Engineer: The target is an integrase DNA-binding domain-containing protein from Nitrosomonas, possibly just one domain of it, and the binder is a nanobody.

Target sequence: MLTDTAIRNAKPKDKPYKMADSGGLYLLVKSAGKYWRMHYRYADKRKTLAIGVYPTVNLLSARKKRDEARDLLIKEIDPVLVKAISKQVKKYAHENTFQTIALEWHAKQSATWAESTSLAPI

Starting nanobody: DVQLVESGGGLVQAGGSLRLSCAASGFLLDDYDMYWGRQAPGKGREWVSDIDADDGDTYYASSVKGRFTISRDNAKNTLYLQMNNLKPEDTALYYCVKEPDIWNQDGGHVWGQGTQVTVSS

Computed backbone of the complex, before any changes:
Amino acid sequence: MLTDTAIRNAKPKDKPYKMADSGGLYLLVKSAGKYWRMHYRYADKRKTLAIGVYPTVNLLSARKKRDEARDLLIKEIDPVLVKAISKQVKKYAHENTFQTIALEWHAKQSATWAESTSLAPI
Amino acid sequence: DVQLVESGGGLVQAGGSLRLSCAASGFLLDDYDMYWGRQAPGKGREWVSDIDADDGDTYYASSVKGRFTISRDNAKNTLYLQMNNLKPEDTALYYCVKEPDIWNQDGGHVWGQGTQVTVSS
Repeated sequence: MLTDTAIRNAKPKDKPYKMADSGGLYLLVKSAGKYWRMHYRYADKRKTLAIGVYPTVNLLSARKKRDEARDLLIKEIDPVLVKAISKQVKKYAHENTFQTIALEWHAKQSATWAESTSLAPI
Repeated sequence: DVQLVESGGGLVQAGGSLRLSCAASGFLLDDYDMYWGRQAPGKGREWVSDIDADDGDTYYASSVKGRFTISRDNAKNTLYLQMNNLKPEDTALYYCVKEPDIWNQDGGHVWGQGTQVTVSS
């Protein structure tokens, strides 16, 4: 298991290296920085989820994100696909500024009228 | 069981090219981090290049960057090193290495026997 001290003191080498935590979580140390990743298996394939960059994502946050991804796996949902879909939705919304403004206006109206649960209207 | 067999070495003139192969058996190549190393006569072992098993990113020692390219073919379970613009200082025994699983290091590193590359001036 990793400690905050071990992560902070990890120095880059010419050759990149990995520091294992648990549950498939590890830190990739390279000259460009320190990167959180998670190994997992899905549909008999080894896969890897990019979680974030240390120190912006600290050890506690990395472990929380690992646990969220593990919860998706319990539900037989591939965390990498969820991340990819989320990026596509974000890209589409950004490229369609008019539709994005309309959705934000609708969300603001729903919150004002005390709707406790909201789903995107489109 | 686990075995690494290098090939593609030989004698080549300076400025020439060679492609090294490392055939893996007993494990799936893309499940483990793999790298190329070399050992020149009378010198210690030097890391040359590796490829990250997880994202396929490649890394190179400064002495070979821009001249060498590591790659893999998962269907053939084979690791490659394309070496261009070879120099006499590239003369060495080249070997591939399988790194252990970082959560279970009981197996240690696995080494190939190596293939000789000799670059004449």

What is the site like?

Analyst: It is a face of strands and nearby loops, rich in lysine and arginine, with an uncharged patch around target Ala20 and Tyr26. Every structure and binding effect here is computed, not measured. Numbering is sequential along each chain, without an antibody scheme.

Engineer: Is Asp50→Tyr, in CDR2, likely to make the binder stickier toward the target?

Analyst: Yes, it is predicted to be stickier, and becomes the running best. Asp50 forms a salt bridge with target Lys15, whereas the tyrosine lies against both Lys15 and Pro16. Binder Trp103 also gains contact with target Asp21, Ser22 and Leu25, though it loses a hydrogen bond to the Asp21 backbone. The broader contact may outweigh the lost charge pair.

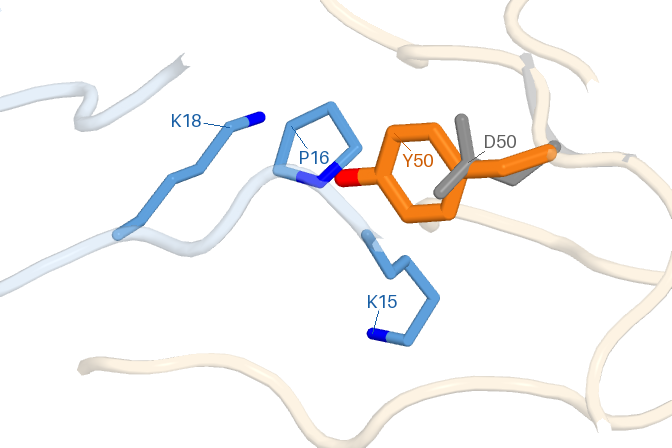
Asp50→Tyr near target Lys15, Pro16 and Lys18, with the old side chain gray, the new one orange and target residues blue. The close-ups each come from a single predicted structure, whose polar contacts are dashed; the text goes by what most predictions agree on, which may be fewer bonds.

Engineer: Tell me whether Ile102→Ser, in CDR3, affects binding.

Analyst: It seems to: predicted binding weakens sharply. The isoleucine nestles among target Lys18, Ala20, Tyr26 and His39, while serine only grazes His39, and neighboring binder Trp103 loses some contacts. A small polar group probably leaves this patch poorly covered.

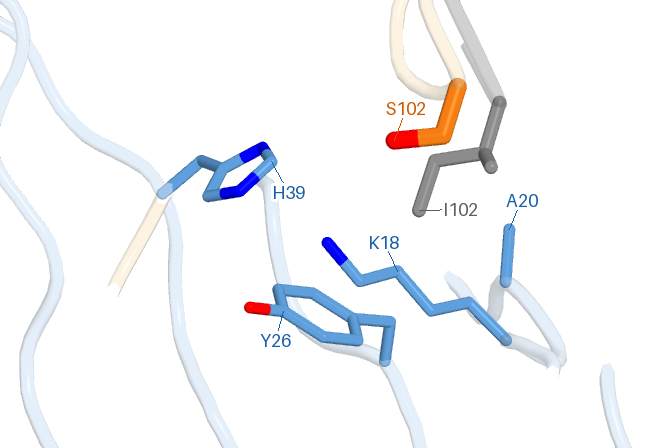
Ile102→Ser near target Lys18, Ala20, Tyr26 and His39.

Engineer: Is the binder worse after Tyr50→Asp + Ile102→Asp than the running best?

Analyst: Yes, it is expected to bind far worse. The mutant cannot be placed reliably on the target, so its contacts are unknown. It gives up both the ring against target Lys15 and Pro16 and the hydrophobic side chain beside Tyr26, and their shares of the damage cannot be separated.

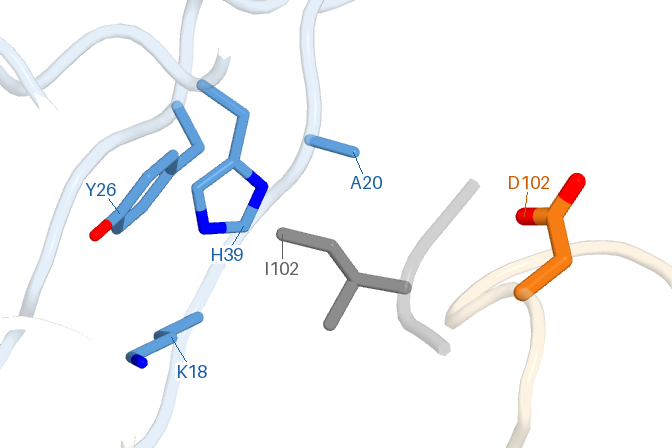
Ile102→Asp, with the mutant laid onto the earlier design's pose, near target Lys18, Ala20, Tyr26 and His39.

Engineer: Is Tyr35→Arg, in CDR1, likely to make it stickier?

Analyst: No, it is modelled as less sticky. Tyr35 rests against target Lys15, which the arginine hardly contacts, perhaps because both are positive. New salt bridges from binder Asp54 and Asp57 to target Arg37 and Lys30 apparently do not compensate.

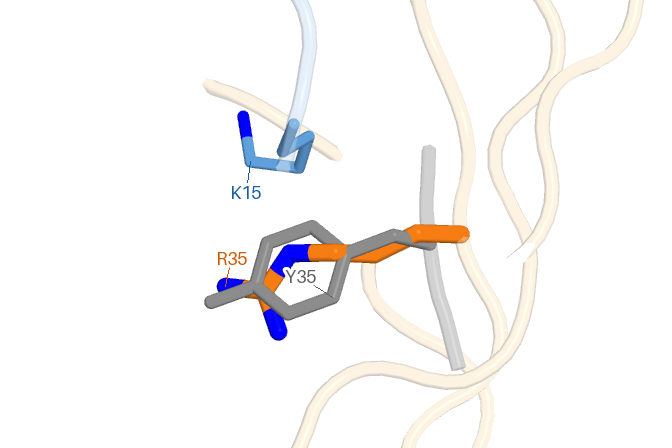
Tyr35→Arg beside target Lys15.

Engineer: Tell me whether Tyr59→Phe, in CDR2, affects binding.

Analyst: It seems to: computed binding is much weaker. The ring still meets target Pro16 and Lys30, but the hydrogen bond to Lys30 disappears with the hydroxyl, and binder Tyr50 loses touch with Pro16. That suggests the hydroxyl helps hold this region in place.

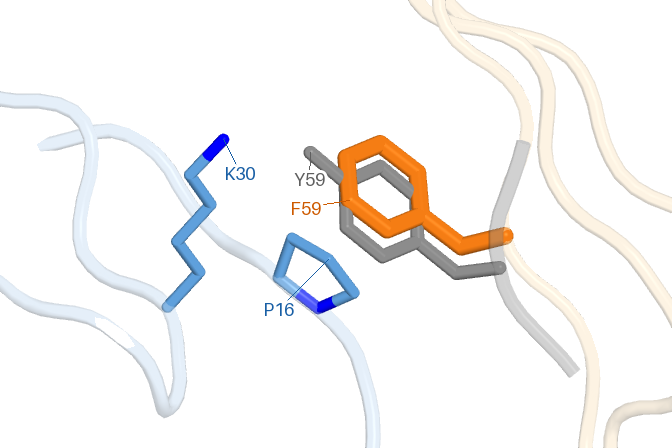
Tyr59→Phe beside target Pro16 and Lys30.

Engineer: Does Asp55→Arg, also in CDR2, leave a worse binder than the running best?

Analyst: Yes, far worse in the prediction. A salt bridge with target Arg37 gives way to two positive charges close together, and binder Tyr59 loses its hydrogen bond to target Lys30. The arginine does lie along Arg37 and Thr48, but repulsion probably dominates.

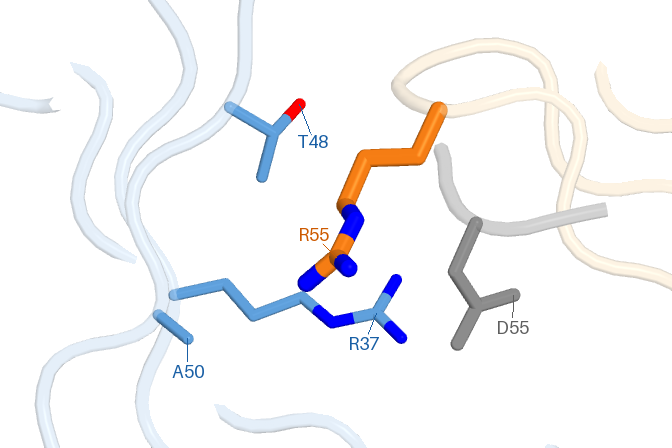
Asp55→Arg near target Arg37, Thr48 and Ala50.

Engineer: Is Asp33→Tyr, in CDR1, likely to add stickiness?

Analyst: No, it is predicted to be much less sticky. The tyrosine touches target Lys18 and His39 and hydrogen-bonds to His39 and Arg46, but the salt bridge with Lys18 is gone. Balancing that lysine's charge may matter more than added contact.

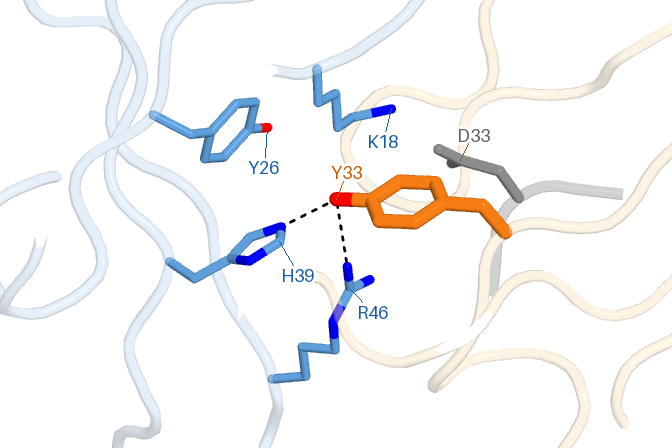
Asp33→Tyr near target Lys18, Tyr26, His39 and Arg46.

Engineer: Tell me whether Asp54→Gly, in CDR2, changes how it binds.

Analyst: It seems to: modelled binding weakens greatly. Asp54 pairs with target Lys18 and Arg46 and hydrogen-bonds to Tyr26, His39 and Thr48. Glycine has no side chain to sustain that network, which likely explains the drop. Binder Asp52 also loses its bridge to target Arg37, and new bridges from binder Asp31 bring no rescue.

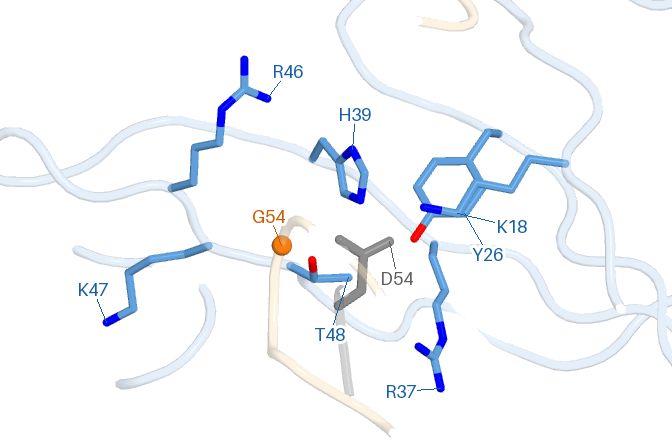
Asp54→Gly among target residues including Lys18, Tyr26, His39, Arg46 and Thr48.

Engineer: Is the binder worse after Asp55→Trp than the running best?

Analyst: No, it is expected to bind about the same, so Asp55 stays. Tryptophan gives up the bridge to target Arg37, but spreads over Arg37, Thr48, Leu49 and Ala50 and hydrogen-bonds to the Thr48 backbone. Binder Asp54 and Asp57 take over pairing with Arg37. The acid at 55 thus looks replaceable, although a positive charge fares badly.

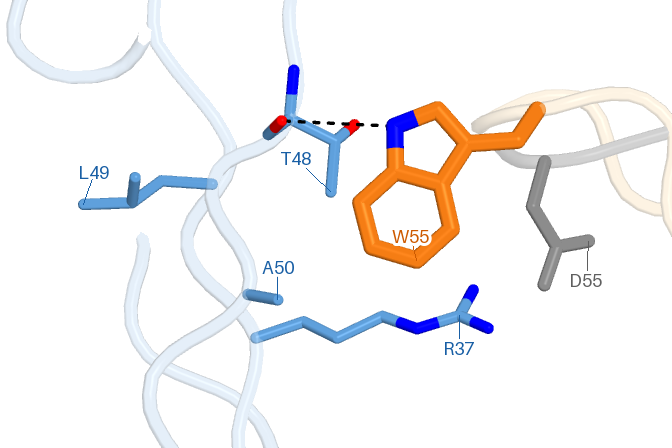
Asp55→Trp near target Arg37, Thr48, Leu49 and Ala50.

Engineer: Is Tyr50→Asp + Ala53→Gly, both in CDR2, likely to make it stickier?

Analyst: No, it is computed to be less sticky. Position 50 regains its bridge to target Lys15 but loses the ring's contact with Lys15 and Pro16, while position 53 only brushes target Arg46 either way. The earlier single replacement at 50 points to the lost tyrosine as the probable cost.

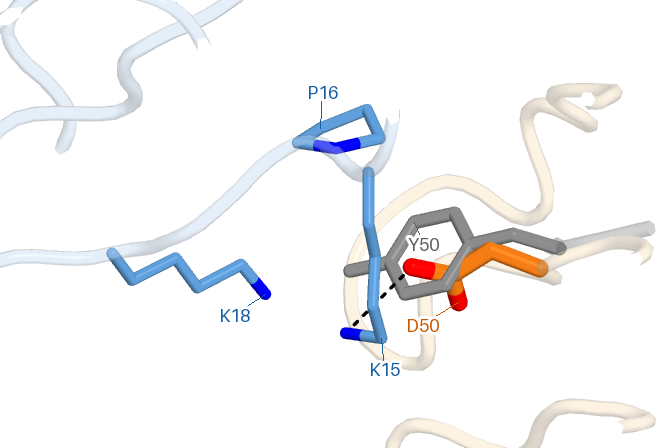
Tyr50→Asp near target Lys15, Pro16 and Lys18.

Engineer: Tell me whether Ala53→Trp affects binding.

Analyst: It seems to: predicted binding falls steeply. Where alanine scarcely reaches target Arg46, tryptophan presses against Arg46 and His39, and binder Asp54 loses its hydrogen bond to His39. The bulk may disturb that aspartate's network.

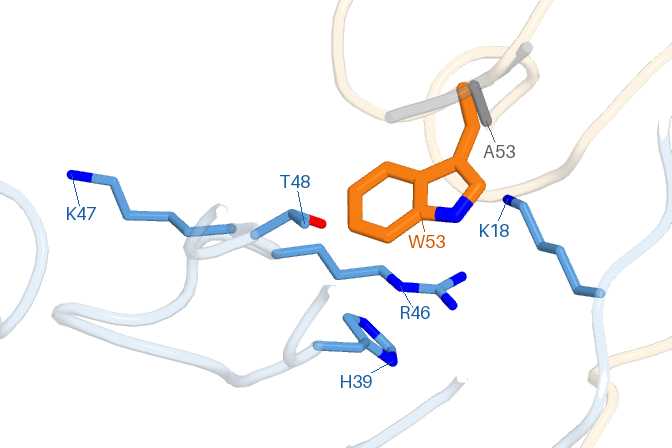
Ala53→Trp near target Lys18, His39, Arg46, Lys47 and Thr48.

Engineer: Is the mutant with Ala53→Gly + Glu99→Gln a worse binder than the running best?

Analyst: No, it is predicted to bind better, and both replacements carry forward. Gly53 makes no lasting target contact, and in CDR3, Gln99 hydrogen-bonds to target Lys15 where glutamate forms a salt bridge. These contacts do not explain the gain, and neither replacement can take the credit alone.

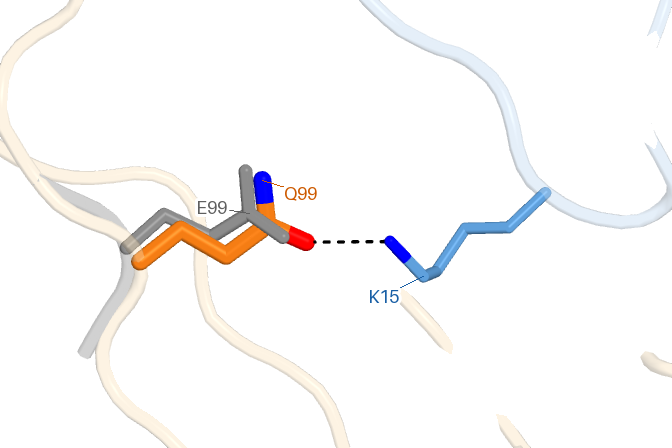
Glu99→Gln beside target Lys15.

Engineer: Is Trp103→Val, in CDR3, likely to make the binder stickier?

Analyst: No, it is expected to be less sticky. Tryptophan covers target Ala20, Asp21, Ser22, Gly24, Leu25 and Tyr26 and hydrogen-bonds to His39. Valine reaches only Gly24, Tyr26 and His39, so it is probably too small for this surface.

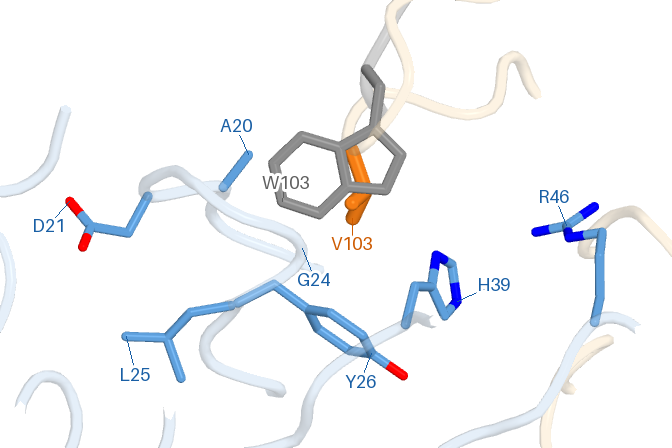
Trp103→Val near target residues including Ala20, Gly24, Leu25, Tyr26 and His39.

Engineer: Tell me whether Gln99→Asp affects binding.

Analyst: It seems to: modelled binding weakens. The hydrogen bond to target Lys15 becomes a salt bridge, but binder Asp101 loses its own bridge to target Arg46. The shorter side chain may shift CDR3 as it reaches for the lysine.

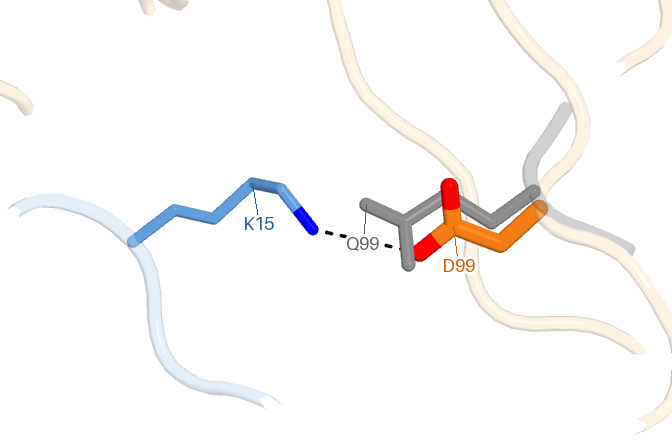
Gln99→Asp beside target Lys15.

Engineer: Is the binder worse after Trp103→Phe than the running best?

Analyst: No, predicted binding is about the same, and Trp103 stays. Phenylalanine lacks the hydrogen bond to target His39, yet still touches it along with Ala20, Gly24, Leu25 and Tyr26. Set beside valine, this suggests that a broad aromatic face matters more than the hydrogen bond.

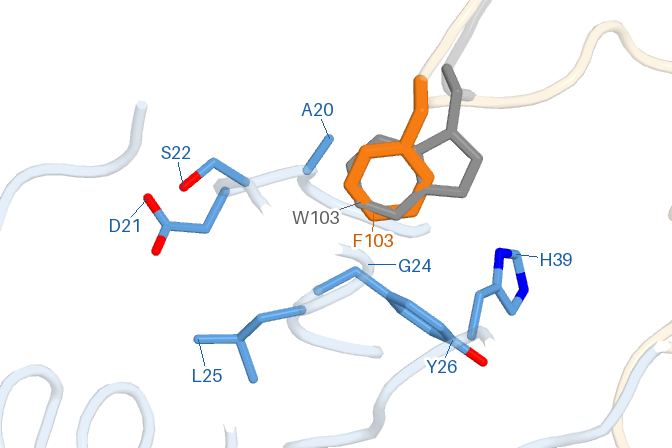
Trp103→Phe near target residues including Ala20, Gly24, Leu25, Tyr26 and His39.

Engineer: Is His109→Asp, in CDR3, likely to make it stickier?

Analyst: Yes, it is computed to be stickier, and becomes the running best. Neither residue keeps in contact with the target, so contacts offer no explanation. Extra negative charge might suit the basic site, or the loop's shape might change, but both ideas are conjecture.

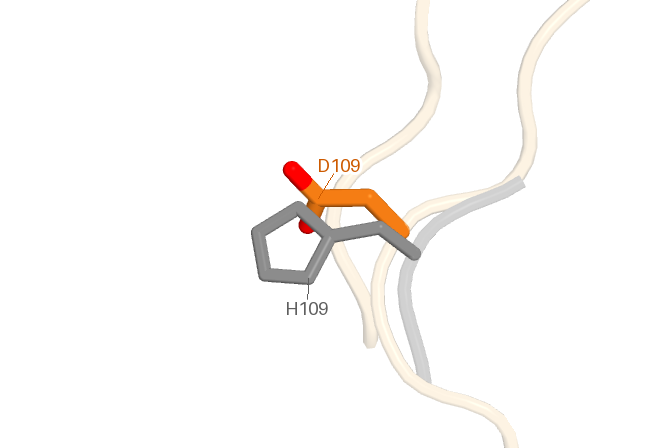
His109→Asp, with no target residue close enough to be drawn.

Engineer: Tell me whether Ile102→Pro + Trp103→Gly affects binding.

Analyst: It seems to: predicted binding is far weaker. Proline keeps the isoleucine's contacts with target Lys18, Tyr26 and His39, but glycine abandons the tryptophan's patch, merely skimming Ala20. The missing ring is a plausible cause, though both replacements could also alter the loop's backbone, and their effects are not separated.

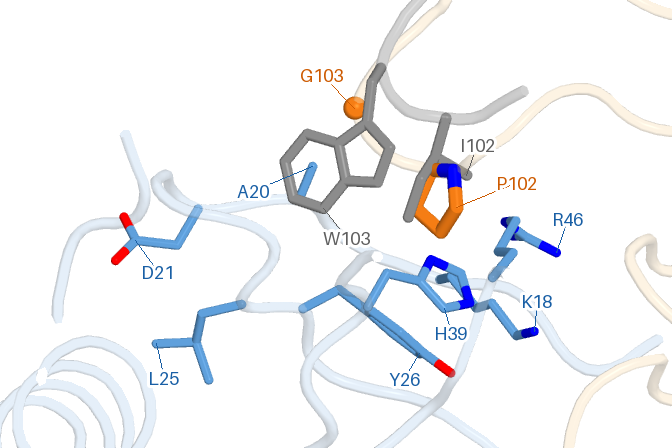
Ile102→Pro + Trp103→Gly near target residues including Lys18, Ala20, Tyr26 and His39.

Engineer: Which design comes out best overall?

Analyst: The one carrying Asp50→Tyr + Ala53→Gly + Glu99→Gln + His109→Asp. It is predicted to bind far better than the start, and its interface is modelled with confidence.

Final nanobody: DVQLVESGGGLVQAGGSLRLSCAASGFLLDDYDMYWGRQAPGKGREWVSYIDGDDGDTYYASSVKGRFTISRDNAKNTLYLQMNNLKPEDTALYYCVKQPDIWNQDGGDVWGQGTQVTVSS

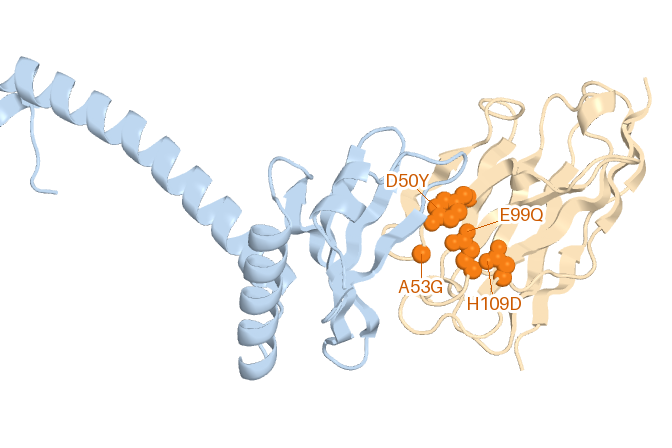
The whole final complex, with the target pale blue, the binder pale orange and side chains that differ from the start as orange spheres.

Engineer: So what does this target want from a binder?

Analyst: The predictions favor acids around target Lys18, especially binder Asp33 and Asp54, the latter also hydrogen-bonding to target Tyr26, His39 and Thr48. Binder Asp52 and Asp101 add salt bridges, though no mutant tests them directly. Over the patch around target Tyr26, the preference is for hydrophobic isoleucine at binder position 102 and an aromatic ring, tryptophan or phenylalanine, at 103.

Not every lysine calls for an acid, however. Around target Lys15, the predictions favor tyrosines at binder positions 35 and 50, and glutamine over aspartate at 99. Beside target Lys30, they favor binder Tyr59 with its hydroxyl. They also prefer a small residue at 53 and, away from the interface, aspartate at 109.

They argue against arginine at binder positions 35 and 55, where it faces positive charge, against bulk at 53, and against shrinking 102 or 103 to a small side chain. Extra contact alone is a poor guide, since a larger residue can touch more of the target while displacing a polar interaction that appears to matter more.